# Reading a nanobody interface with a DUF3219 protein

A tyrosine on a helix sits at the heart of this site, ringed by residues from the nanobody's framework and all three of its binding loops (CDRs). The target is a DUF3219 domain-containing protein from Bacillaceae. All structures and binding effects described here are computed, not measured in a laboratory.

Target sequence: MSEQVIINGYTIETESLNERKAPETNQLILELQFKVKHEDYHEVTTLLYKNDFTVEVPTRGIKCNANISNYSTSVTNLYEKDSVGTFKLELIEK

Starting nanobody: QWQLVESGGGLVQAGGSLRLSCTASGFGFRIYDAGWYRQTAGNEREWVAFIDSESKTDYADSVKGRFTISRDNAKNTVYLQMNSLKPEDTAVYYCAADLLYDGIAHMYWGQGTPVTVSS

Backbone model:
Amino acid sequence: MSEQVIINGYTIETESLNERKAPETNQLILELQFKVKHEDYHEVTTLLYKNDFTVEVPTRGIKCNANISNYSTSVTNLYEKDSVGTFKLELIEK
Amino acid sequence: QWQLVESGGGLVQAGGSLRLSCTASGFGFRIYDAGWYRQTAGNEREWVAFIDSESKTDYADSVKGRFTISRDNAKNTVYLQMNSLKPEDTAVYYCAADLLYDGIAHMYWGQGTPVTVSS
Repeated sequence: MSEQVIINGYTIETESLNERKAPETNQLILELQFKVKHEDYHEVTTLLYKNDFTVEVPTRGIKCNANISNYSTSVTNLYEKDSVGTFKLELIEK
Repeated sequence: QWQLVESGGGLVQAGGSLRLSCTASGFGFRIYDAGWYRQTAGNEREWVAFIDSESKTDYADSVKGRFTISRDNAKNTVYLQMNSLKPEDTAVYYCAADLLYDGIAHMYWGQGTPVTVSS
């Protein structure tokens, strides 16, 4: 069952979503993995580079402000028409 | 050793120009997507400009029309051309980029380069 994460109004259908607390600060950390189609790459990467988020996870009752603490992507071929990238994000509550 | 190194900052009078550079180092690393940010003391880091791997760009409203982000992939370098500088542009400017290595890209940050715009 996929859960949605909404970042600045952009809805992500996650393949996985985990939450934990930072050990020293007790900040919320969200770890999510999702797919992005080629035609959506610019919109998604532009959003992520702004790095100032209002994050909502309706299924968990989460609403917070967050930054990226880590991310990676496996997509290297933006000109390939049906390509789908895997993004792995770690967001940390401000 | 920093994977991303900014340069080109300094002191400039209002109305002047500066060109910042951000170069990725390390064998096999390539800049994929990149952005520029800036930060003043006691404030959050503010996004300034973004360029993707196909050279499509986006800018914060406060700099649109005055700043231009560009890239030179042969030099593994991203630039920020800053024109018509104002005192409120005074900040430490940071580069961040996804560095592609072996099919996976991770985000790295540079050390920052200070820019002071005098009135």

Numbering runs sequentially along each chain, not by an antibody scheme, making that tyrosine target Y49. Mutations are always in the binder, and each design is built from and compared with the working design, the best so far.

## Design 1: D98W

Q: In CDR3, D98 touches and hydrogen-bonds to target Y49 and Y71. Is D98W predicted to make the association less stable?

A: Yes, it is. No reliable pose emerges, but tryptophan may be too bulky beside the two tyrosines. The starting nanobody remains the working design.

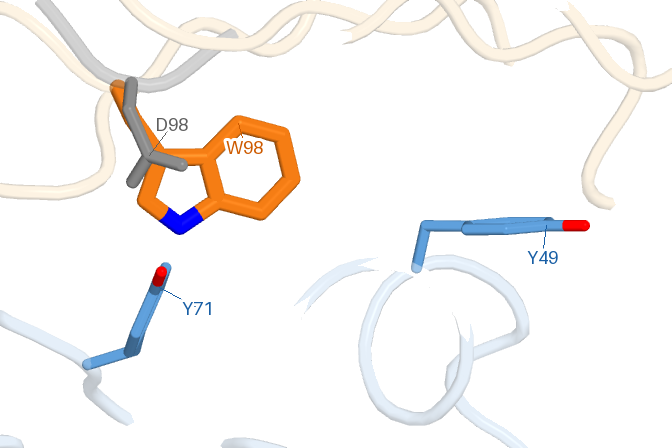
D98W, with the old side chain in gray, the new one in orange, and target Y49 and Y71 in blue. In every panel, a dashed line is a polar contact in that particular model; the text goes by what most predictions agree on, which may be fewer bonds.

## Design 2: F50T/H106Q

Q: F50 in CDR2 lies across helical target residues H42, T45, T46 and Y49, while H106 in CDR3 meets target S72. What is the expected affinity change for F50T/H106Q?

A: A large decrease, with the pose left uncertain. Threonine probably cannot cover the helix as phenylalanine does, though either mutation could be responsible.

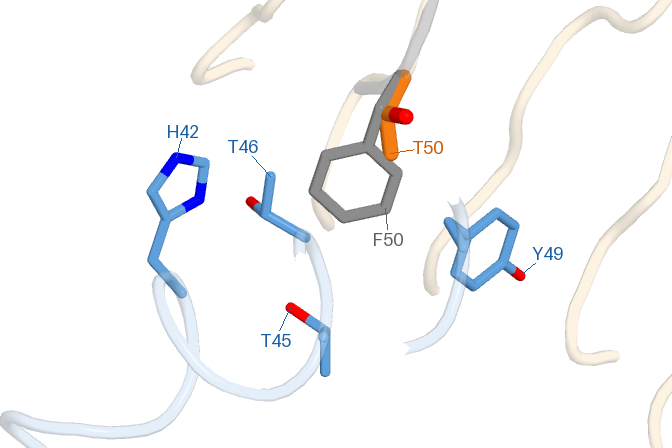
F50T laid onto the earlier pose, with target H42, T45, T46 and Y49.

## Design 3: D33V/A34Y

Q: In CDR1, D33 rests on target Y49 and hydrogen-bonds to it through the backbone, while A34 only grazes it. Up, down, or flat: predicted binding after D33V/A34Y?

A: Down. With no dependable pose, the lost charge and the added bulk both remain possible causes.

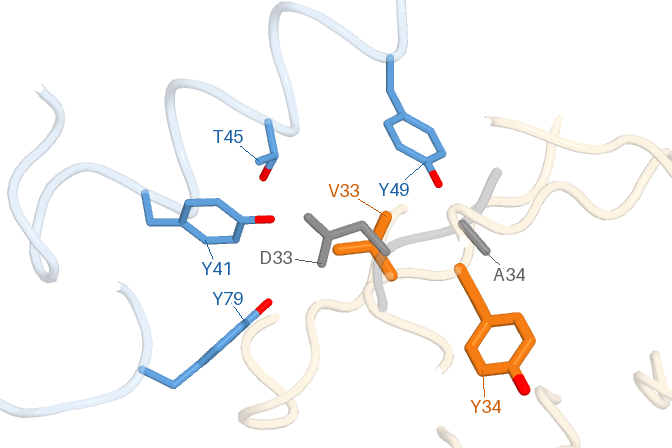
D33V/A34Y with target Y41, T45, Y49 and Y79.

## Design 4: G35S/D52S

Q: G35 in CDR1 brushes target Y49, and binder D52 in CDR2 hydrogen-bonds to target H42. Does G35S/D52S make a better predicted binder?

A: No, a much worse one, which cannot be placed with confidence. Even serine may crowd the glycine's position, but the two mutations' effects are not separated.

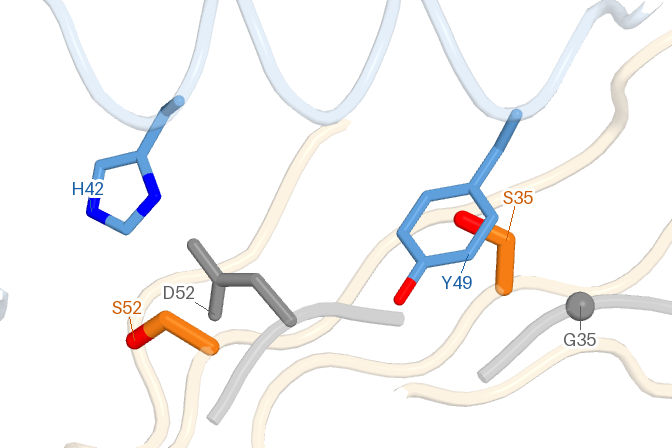
G35S/D52S with target H42 and Y49.

## Design 5: G35Y/D98M

Q: G35 hardly reaches target Y49, whereas D98 hydrogen-bonds to target Y49 and Y71. Would G35Y/D98M be preferred over the working design?

A: No, the working design is predicted to bind far better. The variant has no settled pose; perhaps two larger side chains leave too little room for target Y49.

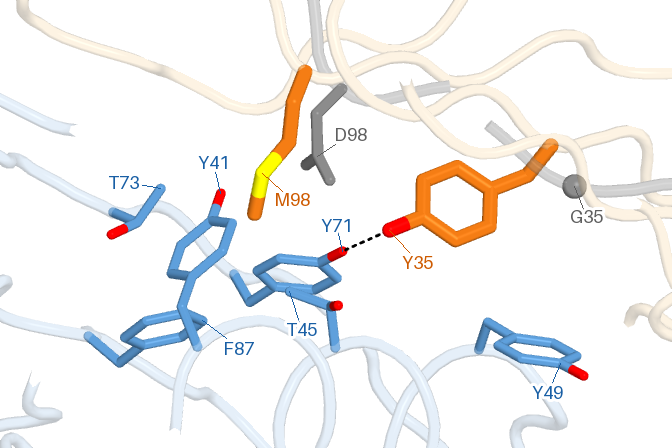
G35Y/D98M with target Y41, T45, Y49, Y71, T73 and F87.

## Design 6: Y32A/D98N

Q: Y32 in CDR1 leans on target L78, and D98 bonds to target Y49 and Y71. Does Y32A/D98N make the modelled association less stable?

A: No, stability is about the same, and the working design stays. A32 scarcely reaches target L78, but binder S53 now meets it. N98 keeps the backbone bond to target Y49 and the bond to target Y71, while binder D33 gains a hydrogen bond to target Y49. Neighbors seem to compensate for the losses.

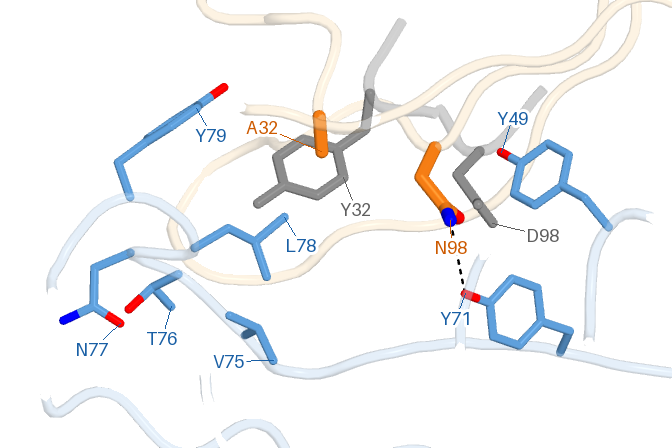
Y32A/D98N with target Y49, Y71 and the V75 to Y79 loop.

## Design 7: A34Y/K56N

Q: A34 skims target Y49, and K56 in CDR2 lies against target H42. What affinity change is expected for A34Y/K56N?

A: A large decrease, without a trustworthy pose. Both designs containing A34Y fare poorly, suggesting that a ring fits badly there, although it is never tested alone.

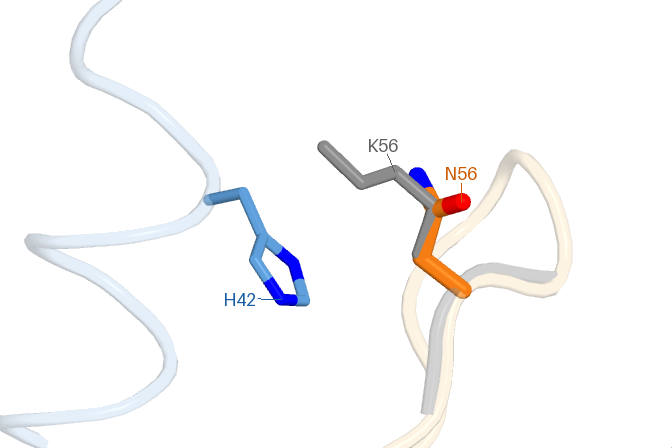
K56N laid onto the earlier pose, with target H42.

## Design 8: Y32Q/D52G

Q: Y32 contacts target L78, and binder D52 hydrogen-bonds to target H42. Is computed binding up, down, or flat after Y32Q/D52G?

A: Flat, so neither mutation is kept. G52 has no steady contact, but Q32 still touches target L78 and hydrogen-bonds to target Y41, while binder D58 gains a salt bridge to target K50. These gains may offset the loss.

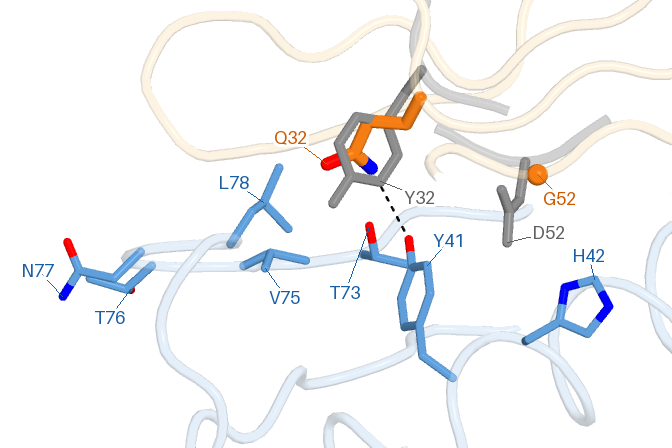
Y32Q/D52G with target Y41, H42, T73 and V75 to L78.

## Design 9: D98T/M107F

Q: In CDR3, D98 and M107 both sit against target Y49 and Y71, with D98 hydrogen-bonding to each. Does D98T/M107F make a better predicted binder?

A: Yes, a far better one, and it becomes the working design. T98 touches both tyrosines but hydrogen-bonds only to target Y49. F107 also touches both and adds a backbone-to-backbone hydrogen bond with target Y71. A rigid ring and a compact, uncharged neighbor plausibly suit this aromatic patch, though the credit belongs to the pair.

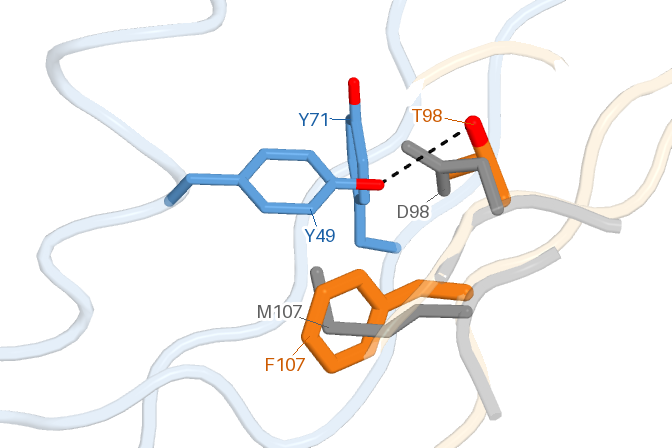
D98T/M107F with target Y49 and Y71.

## Design 10: Y32F/D58E

Q: Y32 now nestles against target Y41, V75 and L78, and D58 in CDR2 touches target T46. Would Y32F/D58E be preferred for engaging the target?

A: Yes, it is predicted to bind better, and both mutations carry forward. The packing partners stay the same, and E58 adds a hydrogen bond to target H42. Glutamate's longer reach may help, as may removing a hydroxyl from a largely nonpolar patch.

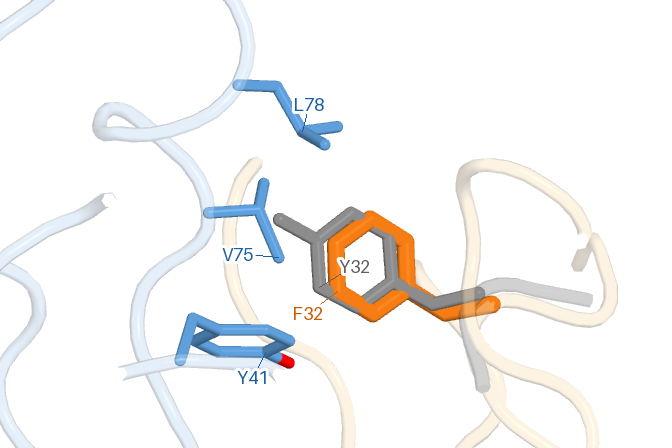
Y32F with target Y41, V75 and L78.

## Design 11: F32P/F107R

Q: F32 covers target Y41, V75 and L78, while F107 presses on target Y49 and Y71. Is F32P/F107R expected to destabilize the association?

A: Yes, greatly, and no credible pose remains. Proline may distort CDR1, and arginine brings charge to a position that seems to favor a nonpolar ring.

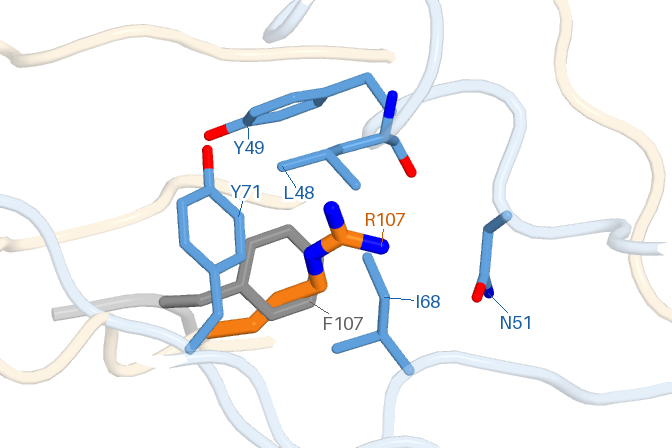
F107R laid onto the earlier pose, with target L48, Y49, N51, I68 and Y71.

## Design 12: E58D/F107R

Q: E58 bonds to target H42 and touches target T46; F107 meets target Y49 and Y71. What is the expected affinity change for E58D/F107R?

A: A large decrease. D58 loses the bond to target H42. R107 keeps the ring's contacts and bonds to the backbone of target L48, and more hydrogen bonds appear elsewhere. These may not repay the cost of partly burying a charge, though the shorter acid could also contribute.

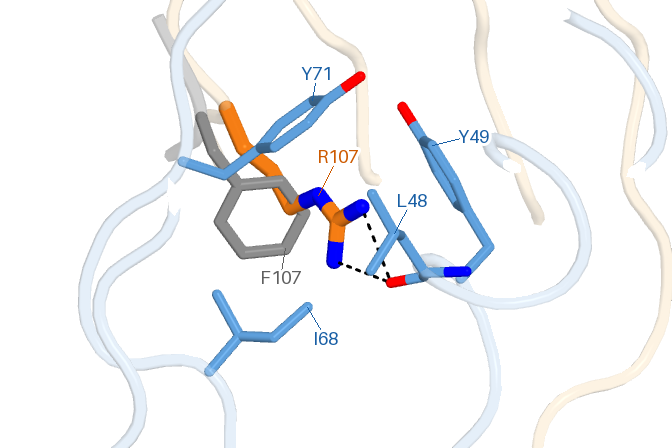
F107R with target L48, Y49, I68 and Y71.

## Design 13: A97R

Q: A97 in CDR3 makes only glancing contact with target Y49. Up, down, or flat: predicted binding after A97R?

A: Sharply down. R97 still only grazes that tyrosine. Despite some new contacts elsewhere, binder T98 loses its packing against target Y71, and framework E44 against target K94. The long side chain probably disturbs its surroundings.

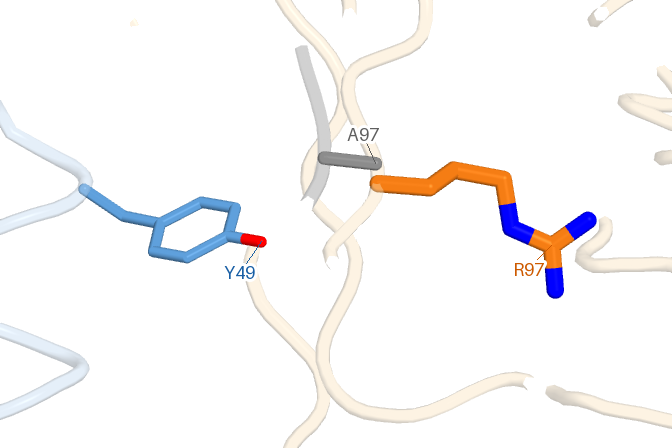
A97R with target Y49.

## Design 14: S53F

Q: S53 in CDR2 just brushes target L78. Does S53F make a better predicted binder?

A: Yes, and it joins the working design. F53 settles against target Y41 and Y79, apparently covering aromatic surface that serine cannot reach. The gain comes even though binder T98 loses its side-chain hydrogen bond to target Y49.

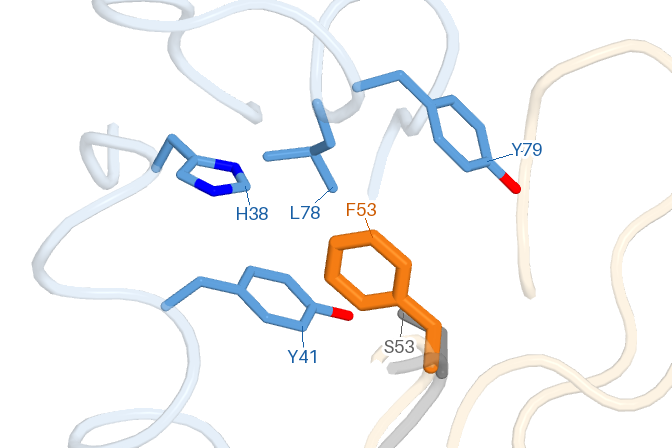
S53F with target H38, Y41, L78 and Y79.

## Design 15: A97L

Q: A97 remains at the fringe of target Y49. Would A97L be preferred over the working design?

A: No, the working design is expected to bind far better. L97 adds no real contact, and binder H106 loses its packing against target S72. Since both arginine and leucine fare badly here, size is a likelier problem than charge.

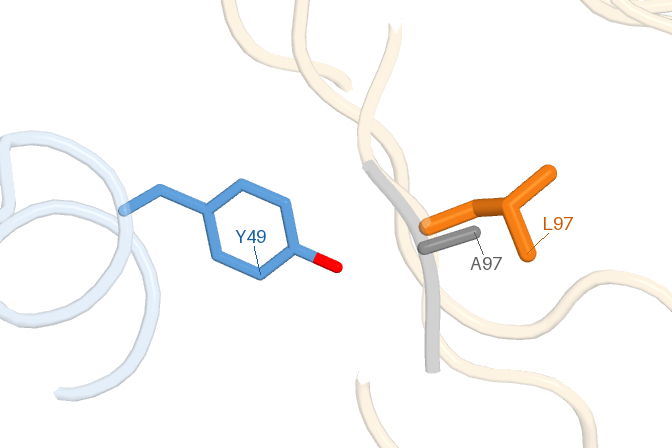
A97L with target Y49.

## Design 16: F53I/F107Y

Q: F53 rests on target Y41 and Y79, and F107 on target Y49 and Y71. Does F53I/F107Y make the modelled association less stable?

A: Yes, it does. I53 keeps only target Y79, and binder D52 stops packing against target H42. Y107 retains the earlier contacts and adds target I68. Reduced coverage at position 53 may explain the drop, but the new hydroxyl could also carry a cost.

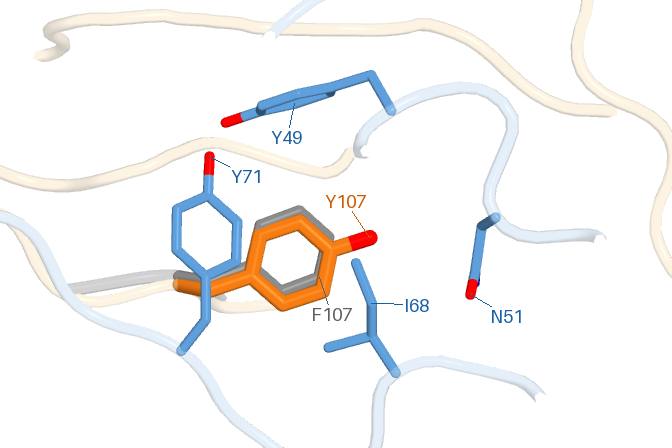
F107Y with target Y49, N51, I68 and Y71.

## Design 17: T98V/H106S

Q: T98 touches target Y71 and bonds through its backbone to target Y49, while H106 lies against target S72. What affinity change is expected for T98V/H106S?

A: A large decrease. V98 preserves those contacts and adds packing against target Y49, whereas S106 only skims target Y71 and S72. Looser contact with this strand or the missing threonine hydroxyl may matter, but the contacts do not readily explain so large a fall.

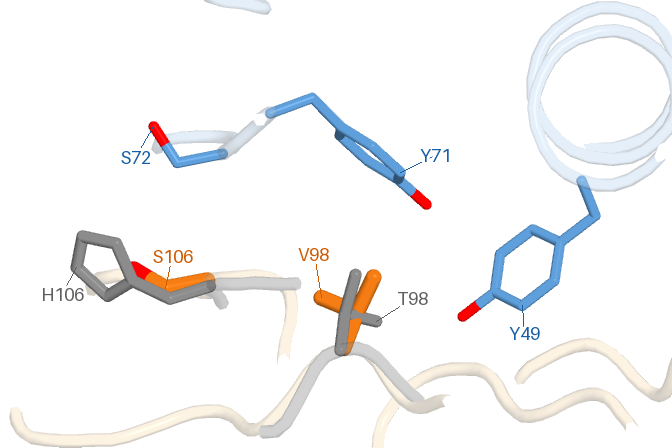
T98V/H106S with target Y49, Y71 and S72.

## Design 18: F53S/T98D

Q: F53 contacts target Y41 and Y79, and T98 engages target Y49 and Y71. Is predicted binding up, down, or flat after F53S/T98D?

A: Far down. S53 makes no lasting contact, while D98 regains side-chain hydrogen bonds to target Y49 and Y71. Those bonds apparently cannot make up for removing a ring and restoring a charge together.

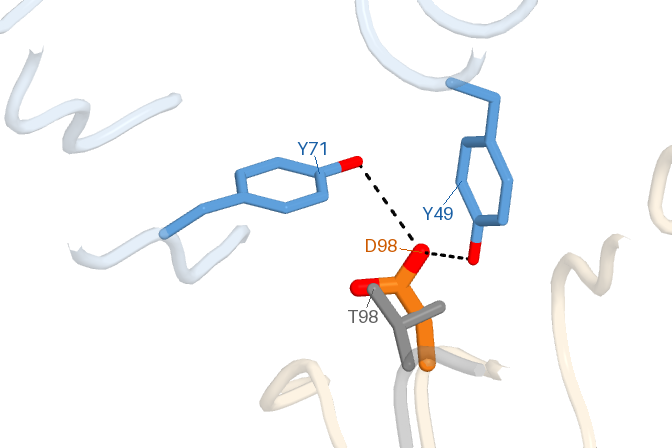
T98D with target Y49 and Y71.

## What this target wants from a binder

The best overall is design 14, carrying Y32F/S53F/D58E/D98T/M107F. It is predicted to bind far better than the starting nanobody, with a confidently modelled interface.

Final sequence: QWQLVESGGGLVQAGGSLRLSCTASGFGFRIFDAGWYRQTAGNEREWVAFIDFESKTEYADSVKGRFTISRDNAKNTVYLQMNSLKPEDTAVYYCAATLLYDGIAHFYWGQGTPVTVSS

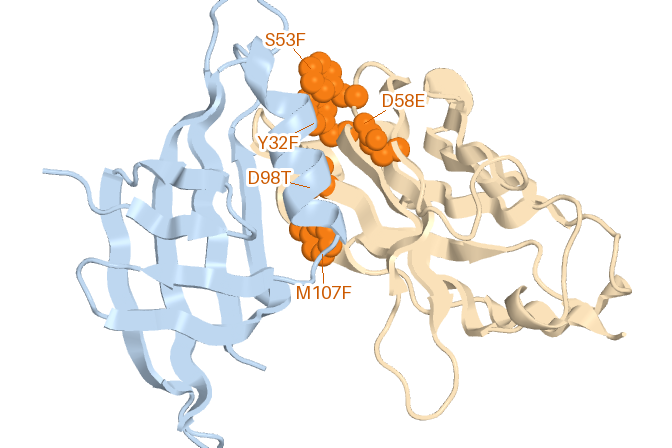
The whole final complex, with the target in pale blue, the binder in pale orange and the mutated side chains as orange spheres.

The predictions favor aromatic cover for the target's tyrosines. Binder F107 meets target Y49 and Y71, F53 meets target Y41 and Y79, F32 spans target Y41, V75 and L78, and F50 lies along the target helix from H42 to Y49. Of these rings, only F53 has its benefit isolated by a single mutation, and position 32 appears fairly tolerant.

Polar contacts surround the rings. Binder D33 hydrogen-bonds to target Y41 and Y49, framework Y37 to the backbone of target Y49, and binder D52 and E58 to target H42. Framework E44 forms a salt bridge with target K94. The backbones of binder G103, A105 and F107 pair with those of target V75, T73 and Y71, and the favored design has a compact, neutral threonine at 98 and keeps histidine at 106.

The predictions argue against enlarging binder A97 or placing tryptophan at 98. Less directly, through paired mutations, they also disfavor larger residues at binder positions 34 and 35 and arginine at 107. Overall, they favor well-fitted rings and room around target Y49 over simply adding hydrogen bonds.